Side-chain substitutions in a minibinder against a GYD domain-containing protein

The surface that the binder covers on this GYD domain-containing protein is largely helical. Leucine, phenylalanine, valine and alanine side chains form a nonpolar patch, accompanied by a threonine and a glutamate. A minibinder of 92 residues lays its first two helices across it.

Target sequence: MAQYLWQSSLTSAAWKGIMSGDQSAISGELGSTAENFGGSVLHSWVAFGENDFIALVEMPSNENMAAFVLAMTVNGFYSQGKTTVLLSTDESGGALDQAAAYHNLG

Starting binder sequence: SERERIERELRWLLPGLSALLNLLEEALEEGDVKKARNIARVAKEAVRYIRDLLEEHPDVDPDIVETYERLERRLERIEEEVEEAEEEEHHH

Co-folded model of the target and the binder:
């Protein structure tokens, strides 16, 4: 399992649903869709800024995460999503060491 | 720029479409016709969404367009299998 930060903007359709009191349908679809792709939504937030919606997602692979993002994008409530793969500080240290070794080979 | 943002989104969306097609093929192999039909519906909507983005942004990297076209053709082939599986389910 890996963790991902998914940042997106809520569409006009999503905002209209929220204003009419249909928020549970939007959040319920998020969790159930993640489960369909073998993962879960650990946390989500409505945010102020360039992105209106942020979710911390756990998925078995980058491929499954990409399928989740696409499924959420096509439902019409989210747009302009960005996905960031999150590494623990232990994992990032290993990746940085490999990058440094590669850079110094020349 | 908006072009760079759209290209970044497409570079994530296209692997997502590929993953949907893999899951669709798995559902067909398992004989789960209802699951296959549902995944195929999402995949068709995804193809339409990406096509619309490409039409709005004709100057994106040609490699992105080529990847999309390969995946669109793959979905068309798999959809024929879904239709055959649905017909078999109706005939017993």
């Amino acid at each position: 399992m890996a963790q991902y930060l998914w940042q997106s903007s809520l569409t006009s359709a999503a905002w209209k649903g929220i204003m009419s009191g249909d928020q549970s349908a939007i959040s319920g679809e998020l969790g159930s869709t993640a489960e369909n792709f073998g993962g879960s939504v650990l946390h989500s937030w409505v945010a102020f800024g360039e992105n209106d919606f942020i979710a911390l997602v756990e998925m078995p692979s980058n491929e499954n995460m990409a399928a989740f993002v696409l499924a959420m994008t096509v439902n019409g409530f989210y747009s302009q999503g960005k996905t960031t793969v999150l590494l623990s500080t232990d994992e990032s240290g290993g990746a940085l060491d490999q990058a440094a070794a590669y850079h110094n080979l020349g | 720029s908006e072009r760079e943002r759209i290209e970044r989104e497409l570079r994530w969306l296209l692997p997502g479409l590929s993953a949907l097609l893999n899951l669709l093929e798995e559902a067909l192999e398992e004989g789960d016709v209802k699951k296959a039909r549902n995944i195929a519906r999402v995949a068709k909507e995804a193809v339409r969404y990406i096509r619309d983005l490409l039409e709005e942004h004709p100057d994106v990297d040609p490699d992105i367009v080529e990847t999309y076209e390969r995946l669109e053709r793959r979905l068309e082939r798999i959809e024929e299998e879904v239709e055959e599986a649905e017909e078999e389910e109706h005939h017993h």

At the start, the binder's first helix sets L13 against target L70 and T73, L20 against target F37, A67 and L70, and L23 against target F37, while binder A19 and N22 meet target E63. From the second helix, V42 rests on target A71, A46 on target L70, and Y49 on target T73 and V74. All structures and outcomes here are computed predictions, untested by experiment. Each mutant is made from the best design so far and compared with it.

1. The first mutant combines I to H at position 39 with E to K at position 72, and predicted binding is improved. In the second helix, the isoleucine has no steady partner, whereas the histidine lies against target F37, plausibly a favorable meeting of rings. Position 72, in the third helix, makes no lasting target contact in either form. The contacts point to the histidine, but neither substitution is tested alone. Both are carried forward.

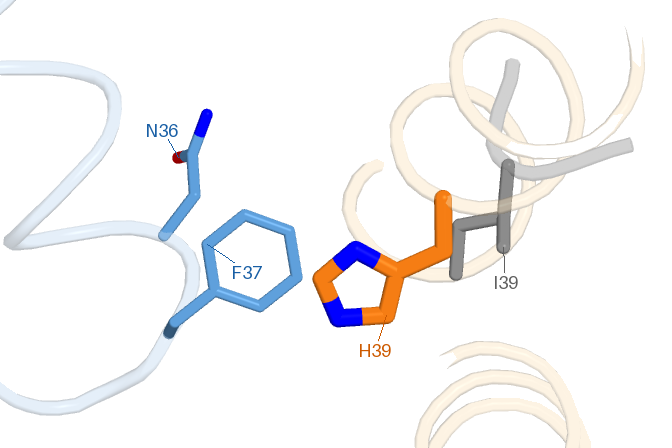
I to H at binder position 39, with the old side chain in gray, the new one in orange, and target N36 and F37 in blue. Only one of the repeated predictions is pictured each time, with dashes for its possible hydrogen bonds; the description keeps to bonds found in a majority of the models.

2. With L to V at position 20, predicted binding is essentially unchanged. The leucine, in the first helix, reaches target F37 and L70, while the shorter valine retains only L70. A somewhat smaller nonpolar group seems adequate here, but it offers no advantage and the leucine stays.

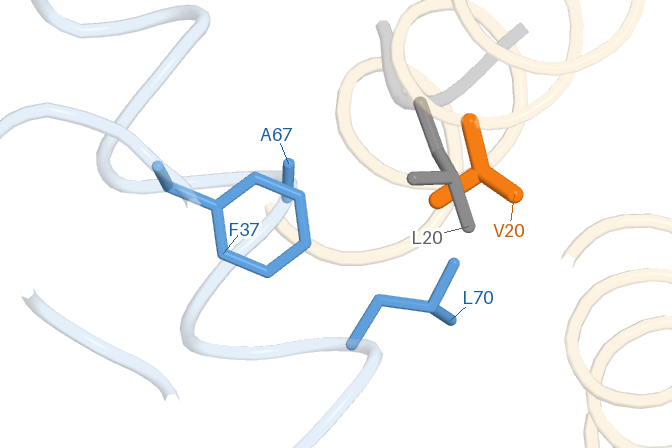
L to V at binder position 20, beside target F37, A67 and L70.

3. Changing A to T at position 46 reduces predicted binding. This second-helix residue sits against target L70 either way, but binder L17 loses its contact with that leucine, and binder Y49 parts from target T73. The larger, branched threonine may wedge the surfaces apart, and its hydroxyl is a poor match for a leucine.

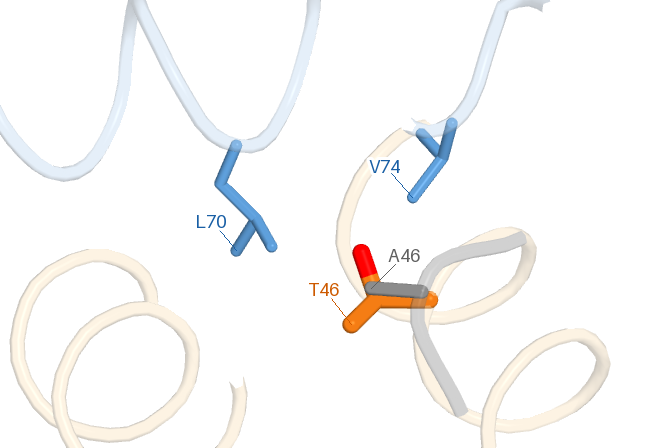
A to T at binder position 46, with target L70 and V74.

4. A mutant carrying E to R at position 45 and A to V at position 46 is inferior by the score. The glutamate lies along target V74, whereas the arginine only grazes V74 and N75. The valine keeps target L70 and adds V74, while binder W12 gains target L70 and binder V42 gains target F37. Yet binder L17 and Y49 lose the same contacts as with threonine, which suggests crowding at position 46, although the arginine may contribute.

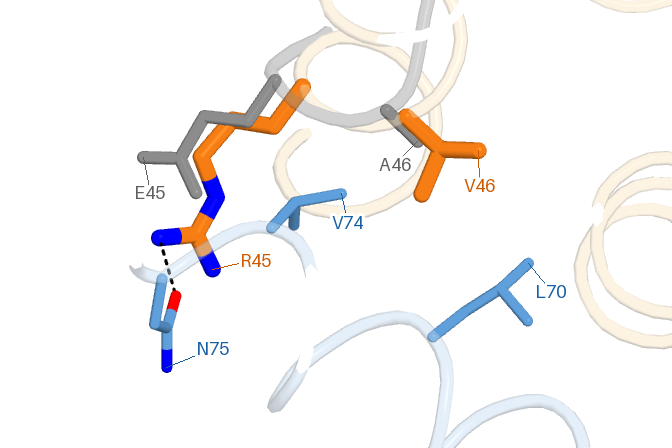
E to R at binder position 45 and A to V at position 46, with target L70, V74 and N75.

5. On changing W to Q at position 12, predicted binding is greatly improved. The tryptophan, in the first helix, leans on target V69. The glutamine instead lies against Q80 in a target loop, with a hydrogen bond involving the backbone, and binder L13 now reaches that residue too. A slimmer, polar side chain apparently lets the helix settle against the loop. The substitution is kept.

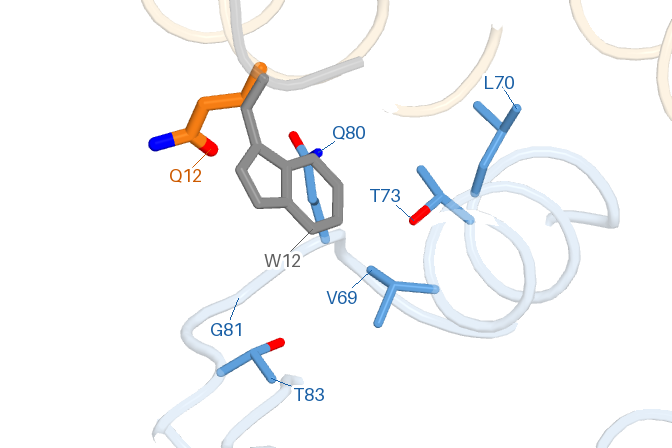
W to Q at binder position 12, shown with target V69, L70, T73, Q80, G81 and T83.

6. Pairing E to Y at position 9 with Y to L at position 49 reduces predicted binding. Position 9 stays marginal: glutamate brushes target Q80, and tyrosine brushes T73 and Q80. At position 49, leucine only skims target T73 and V74, where the ring rested firmly on V74. Binder E45 picks up target V74, but binder Q12 and L13 lose their packing against target Q80. Either substitution could be responsible.

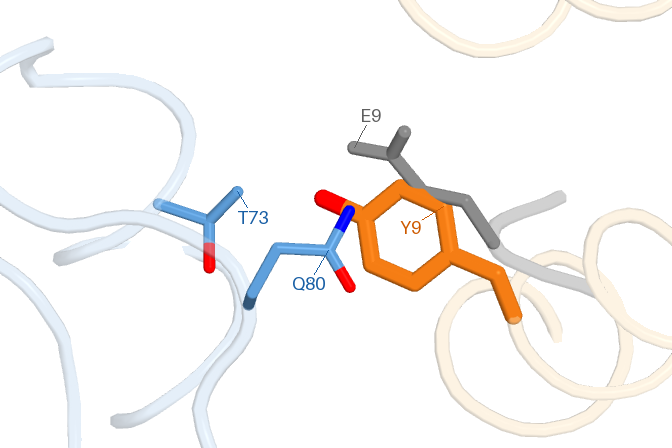
E to Y at binder position 9, near target T73 and Q80.

7. The combination of E to G at position 9 and A to K at position 19 is far inferior by the score. Beforehand, the glutamate scarcely reaches target Q80 and the alanine fits against target E63. The mutant cannot be placed reliably, so no new contacts explain the result. Lysine might seem a natural partner for E63, but it may lack room, and glycine may weaken the first helix.

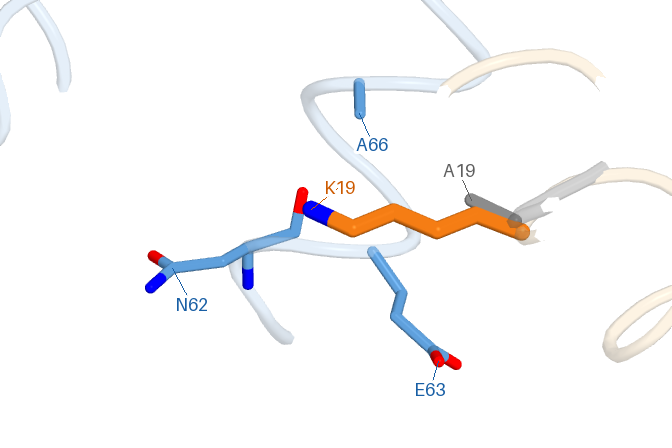
A to K at binder position 19, overlaid on the earlier design's pose with target N62, E63 and A66.

8. With L to N at position 13 and H to L at position 39, predicted binding is greatly reduced. Binder L13 spans target L70, T73 and Q80; the asparagine keeps L70 and forms a hydrogen bond to Q80, but gives up T73. Position 39 still meets target F37. Elsewhere, binder L17 loses target L70 and binder L23 loses target N64. The hydrogen bond may not repay the loss of nonpolar surface, though removing the histidine could also matter.

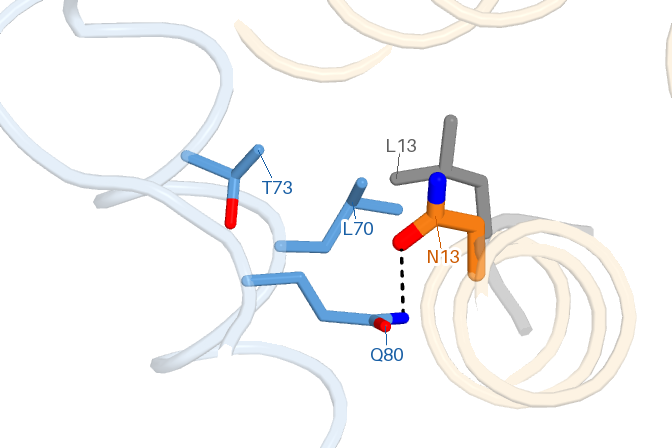
L to N at binder position 13, with target L70, T73 and Q80.

9. The substitution of G to Q at position 16 improves predicted binding. Glycine, lacking a side chain, hardly touches target A66, A67 and L70. Glutamine extends over target A66, V69 and L70 and forms a hydrogen bond to target Q80. It probably fills vacant space while finding a partner for its amide, and it also suits a helix better than glycine. This mutant becomes the best design so far.

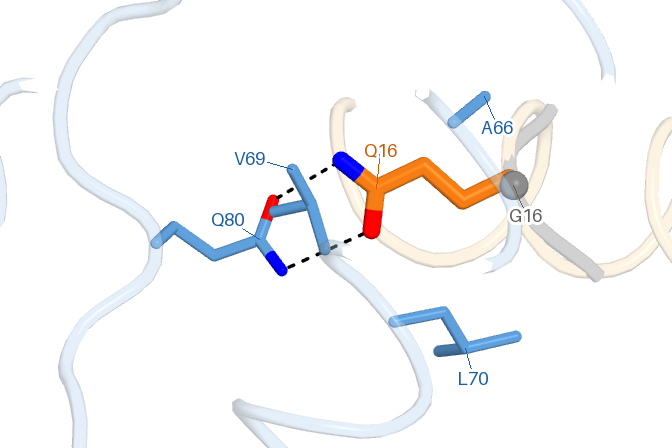
G to Q at binder position 16, among target A66, V69, L70 and Q80.

10. Together, L to I at position 13 and A to G at position 46 leave predicted binding about the same. Isoleucine keeps target Q80 but not T73, and glycine only grazes target L70 and V74, where alanine sat against L70. Binder Q16 loses target L70, and binder L23 loses target E63. Perhaps in compensation, binder Q12 gains a hydrogen bond to the backbone of target G81, and binder E45 meets target V74. Neither substitution is kept.

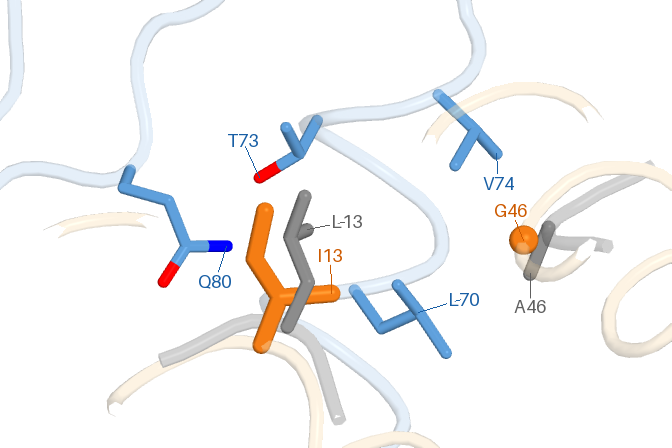
L to I at binder position 13 and A to G at position 46, with target L70, T73, V74 and Q80.

11. The mutant with L to Y at position 23 is far inferior by the score. The leucine, in the first helix, nestles against target E63 and N64, but with tyrosine no dependable arrangement of the complex emerges. The long, rigid aromatic group may be too large for the site, although there are no new contacts to confirm this.

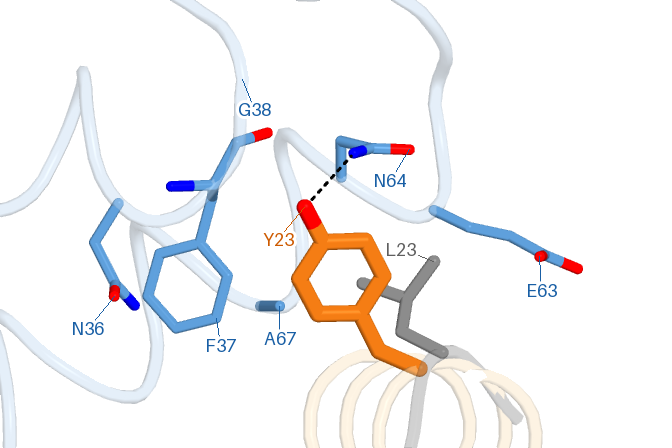
L to Y at binder position 23, shown with target N36, F37, G38, E63, N64 and A67.

12. After Y to F at position 49, predicted binding is effectively unchanged. Both rings cover target T73 and V74 from the second helix. The hydroxyl therefore appears dispensable, with the ring supplying the useful surface. The design retains tyrosine.

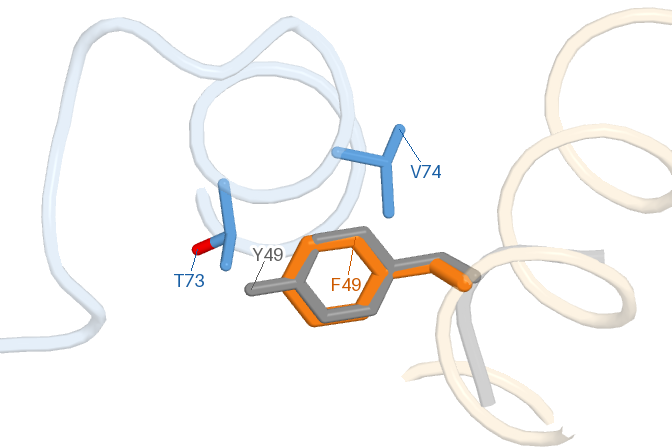
Y to F at binder position 49, beside target T73 and V74.

13. Introducing L to F at position 20 and N to L at position 38 greatly reduces predicted binding. Binder L20 is seated among target F37, A67 and L70, while binder N38 only brushes target N36. The mutant's placement on the target is uncertain. An oversized ring at position 20 is a plausible cause, but its effect cannot be separated from that of the other substitution.

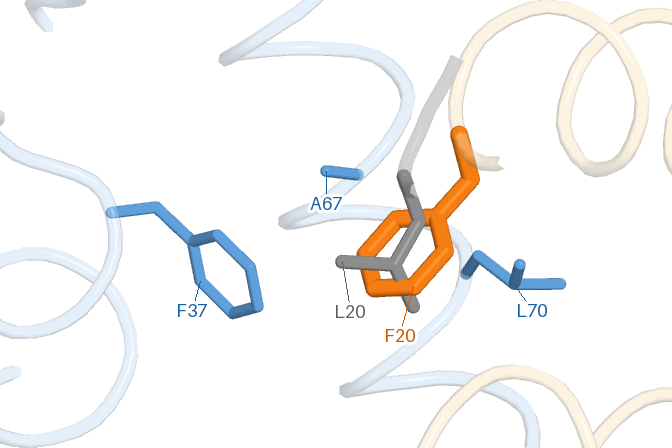
L to F at binder position 20, with target F37, A67 and L70.

14. With L to A at position 20, predicted binding is reduced. Alanine loses target F37 and barely reaches A67 and L70, all of which leucine covers. Binder Q12 gains a hydrogen bond to the backbone of target G81 and binder E45 meets target V74, without making up the difference. Since valine is tolerated in an earlier design, the site seems to accept modest shortening, but not a lone methyl group.

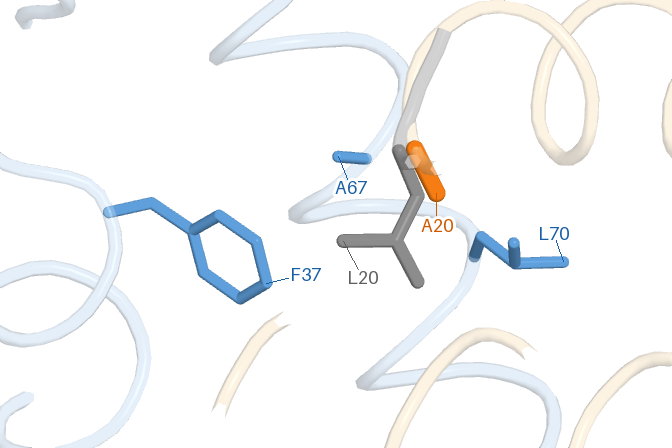
L to A at binder position 20, near target F37, A67 and L70.

15. A mutant with L to I at position 13 and V to I at position 42 is about level by the score. Position 13 again keeps target Q80 and releases T73. In the second helix, the new isoleucine retains target A71 and extends to target F37, which binder L23 also gains. These conservative exchanges seem to redistribute nonpolar contact without net benefit, and they are not adopted.

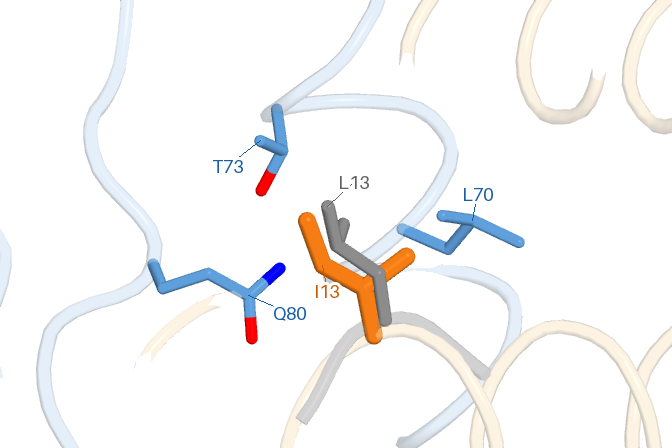
L to I at binder position 13, with target L70, T73 and Q80.

16. When L to H at position 20 accompanies H to R at position 39, predicted binding is greatly reduced. The new histidine touches target F37, A67 and L70 just as leucine does, but burying its polar nitrogens there is probably costly. The arginine trades contact with target F37 for a hydrogen bond to the backbone of target N36, and binder L23 shifts from target E63 to F37. The share of each substitution is unresolved.

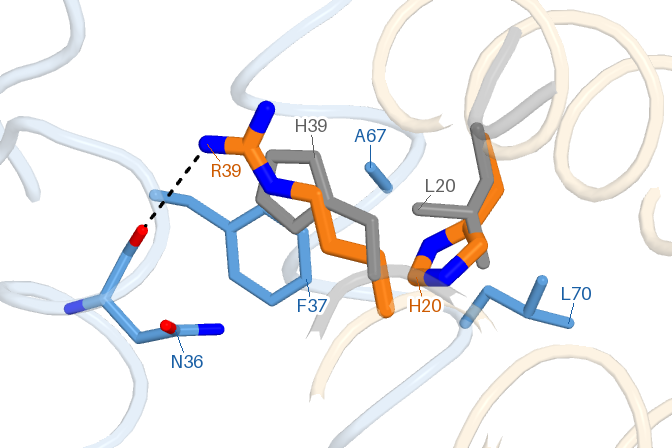
L to H at binder position 20 and H to R at position 39, with target N36, F37, A67 and L70.

17. Changing E to Q at position 45 leaves predicted binding much as it was. The glutamate only skirts target V74 and N75, whereas the neutral glutamine settles onto V74. Neither the charge nor the closer contact seems to count for much, and glutamate remains.

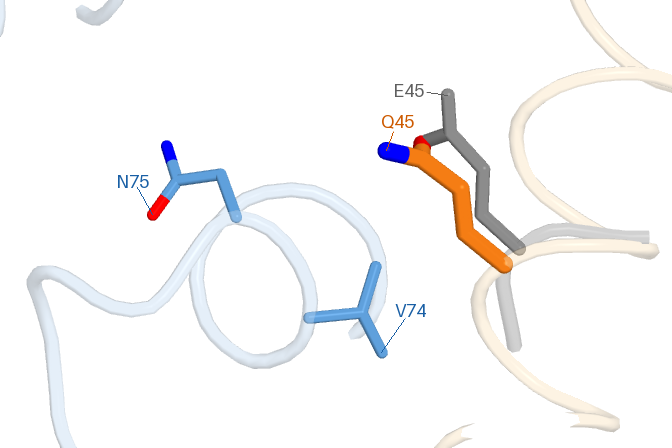
E to Q at binder position 45, beside target V74 and N75.

18. The pair L to D at position 13 and A to H at position 19 is far inferior by the score. The leucine lies against target T73 and Q80 and the alanine against target E63, but the mutant has no trustworthy placement from which to read contacts. A buried charge at position 13, excess bulk at position 19, or both could be the cause.

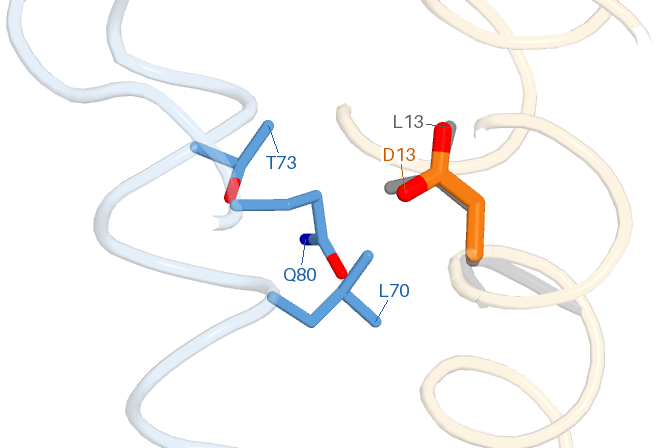
L to D at binder position 13, overlaid on the earlier design's pose with target L70, T73 and Q80.

The best design overall is mutant 9, which carries W to Q at position 12, G to Q at position 16, I to H at position 39 and E to K at position 72. It is far superior to the starting design by the score, and its interface is predicted with confidence.

Final binder sequence: SERERIERELRQLLPQLSALLNLLEEALEEGDVKKARNHARVAKEAVRYIRDLLEEHPDVDPDIVETYERLKRRLERIEEEVEEAEEEEHHH

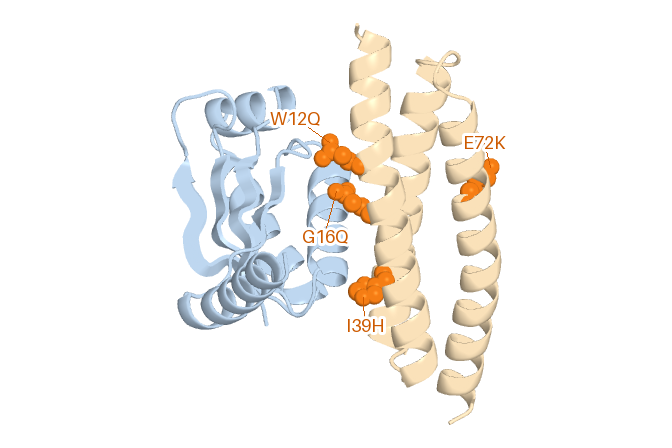
The whole final complex, with the target in pale blue, the binder in pale orange, and side chains that differ from the start as orange spheres.

The predictions favor a binder that covers the nonpolar patch around target F37, A67 and L70 and also reaches the loop at target Q80. Glutamines at binder positions 12 and 16 make hydrogen bonds to that loop, and each improves predicted binding as a single substitution. Binder positions 13 and 20 do best with medium aliphatic side chains, supported by binder L17 on target L70. Binder A19, N22 and L23 meet target E63, while the nearby like charge of binder E26 remains untested. On the second helix, the favored arrangement is histidine at position 39 against target F37, valine or isoleucine at 42 against target A71, a very small residue at 46, and an aromatic ring at 49 over target T73 and V74.

The predictions disfavor branching at binder position 46, alanine at 20 and tyrosine at 23. Less certainly, because the evidence comes from paired substitutions, they also disfavor polar residues at 13, rings at 20 and large side chains at 19. An added contact or hydrogen bond is not enough in itself: the favored designs extend the interface while keeping its nonpolar center closely fitted.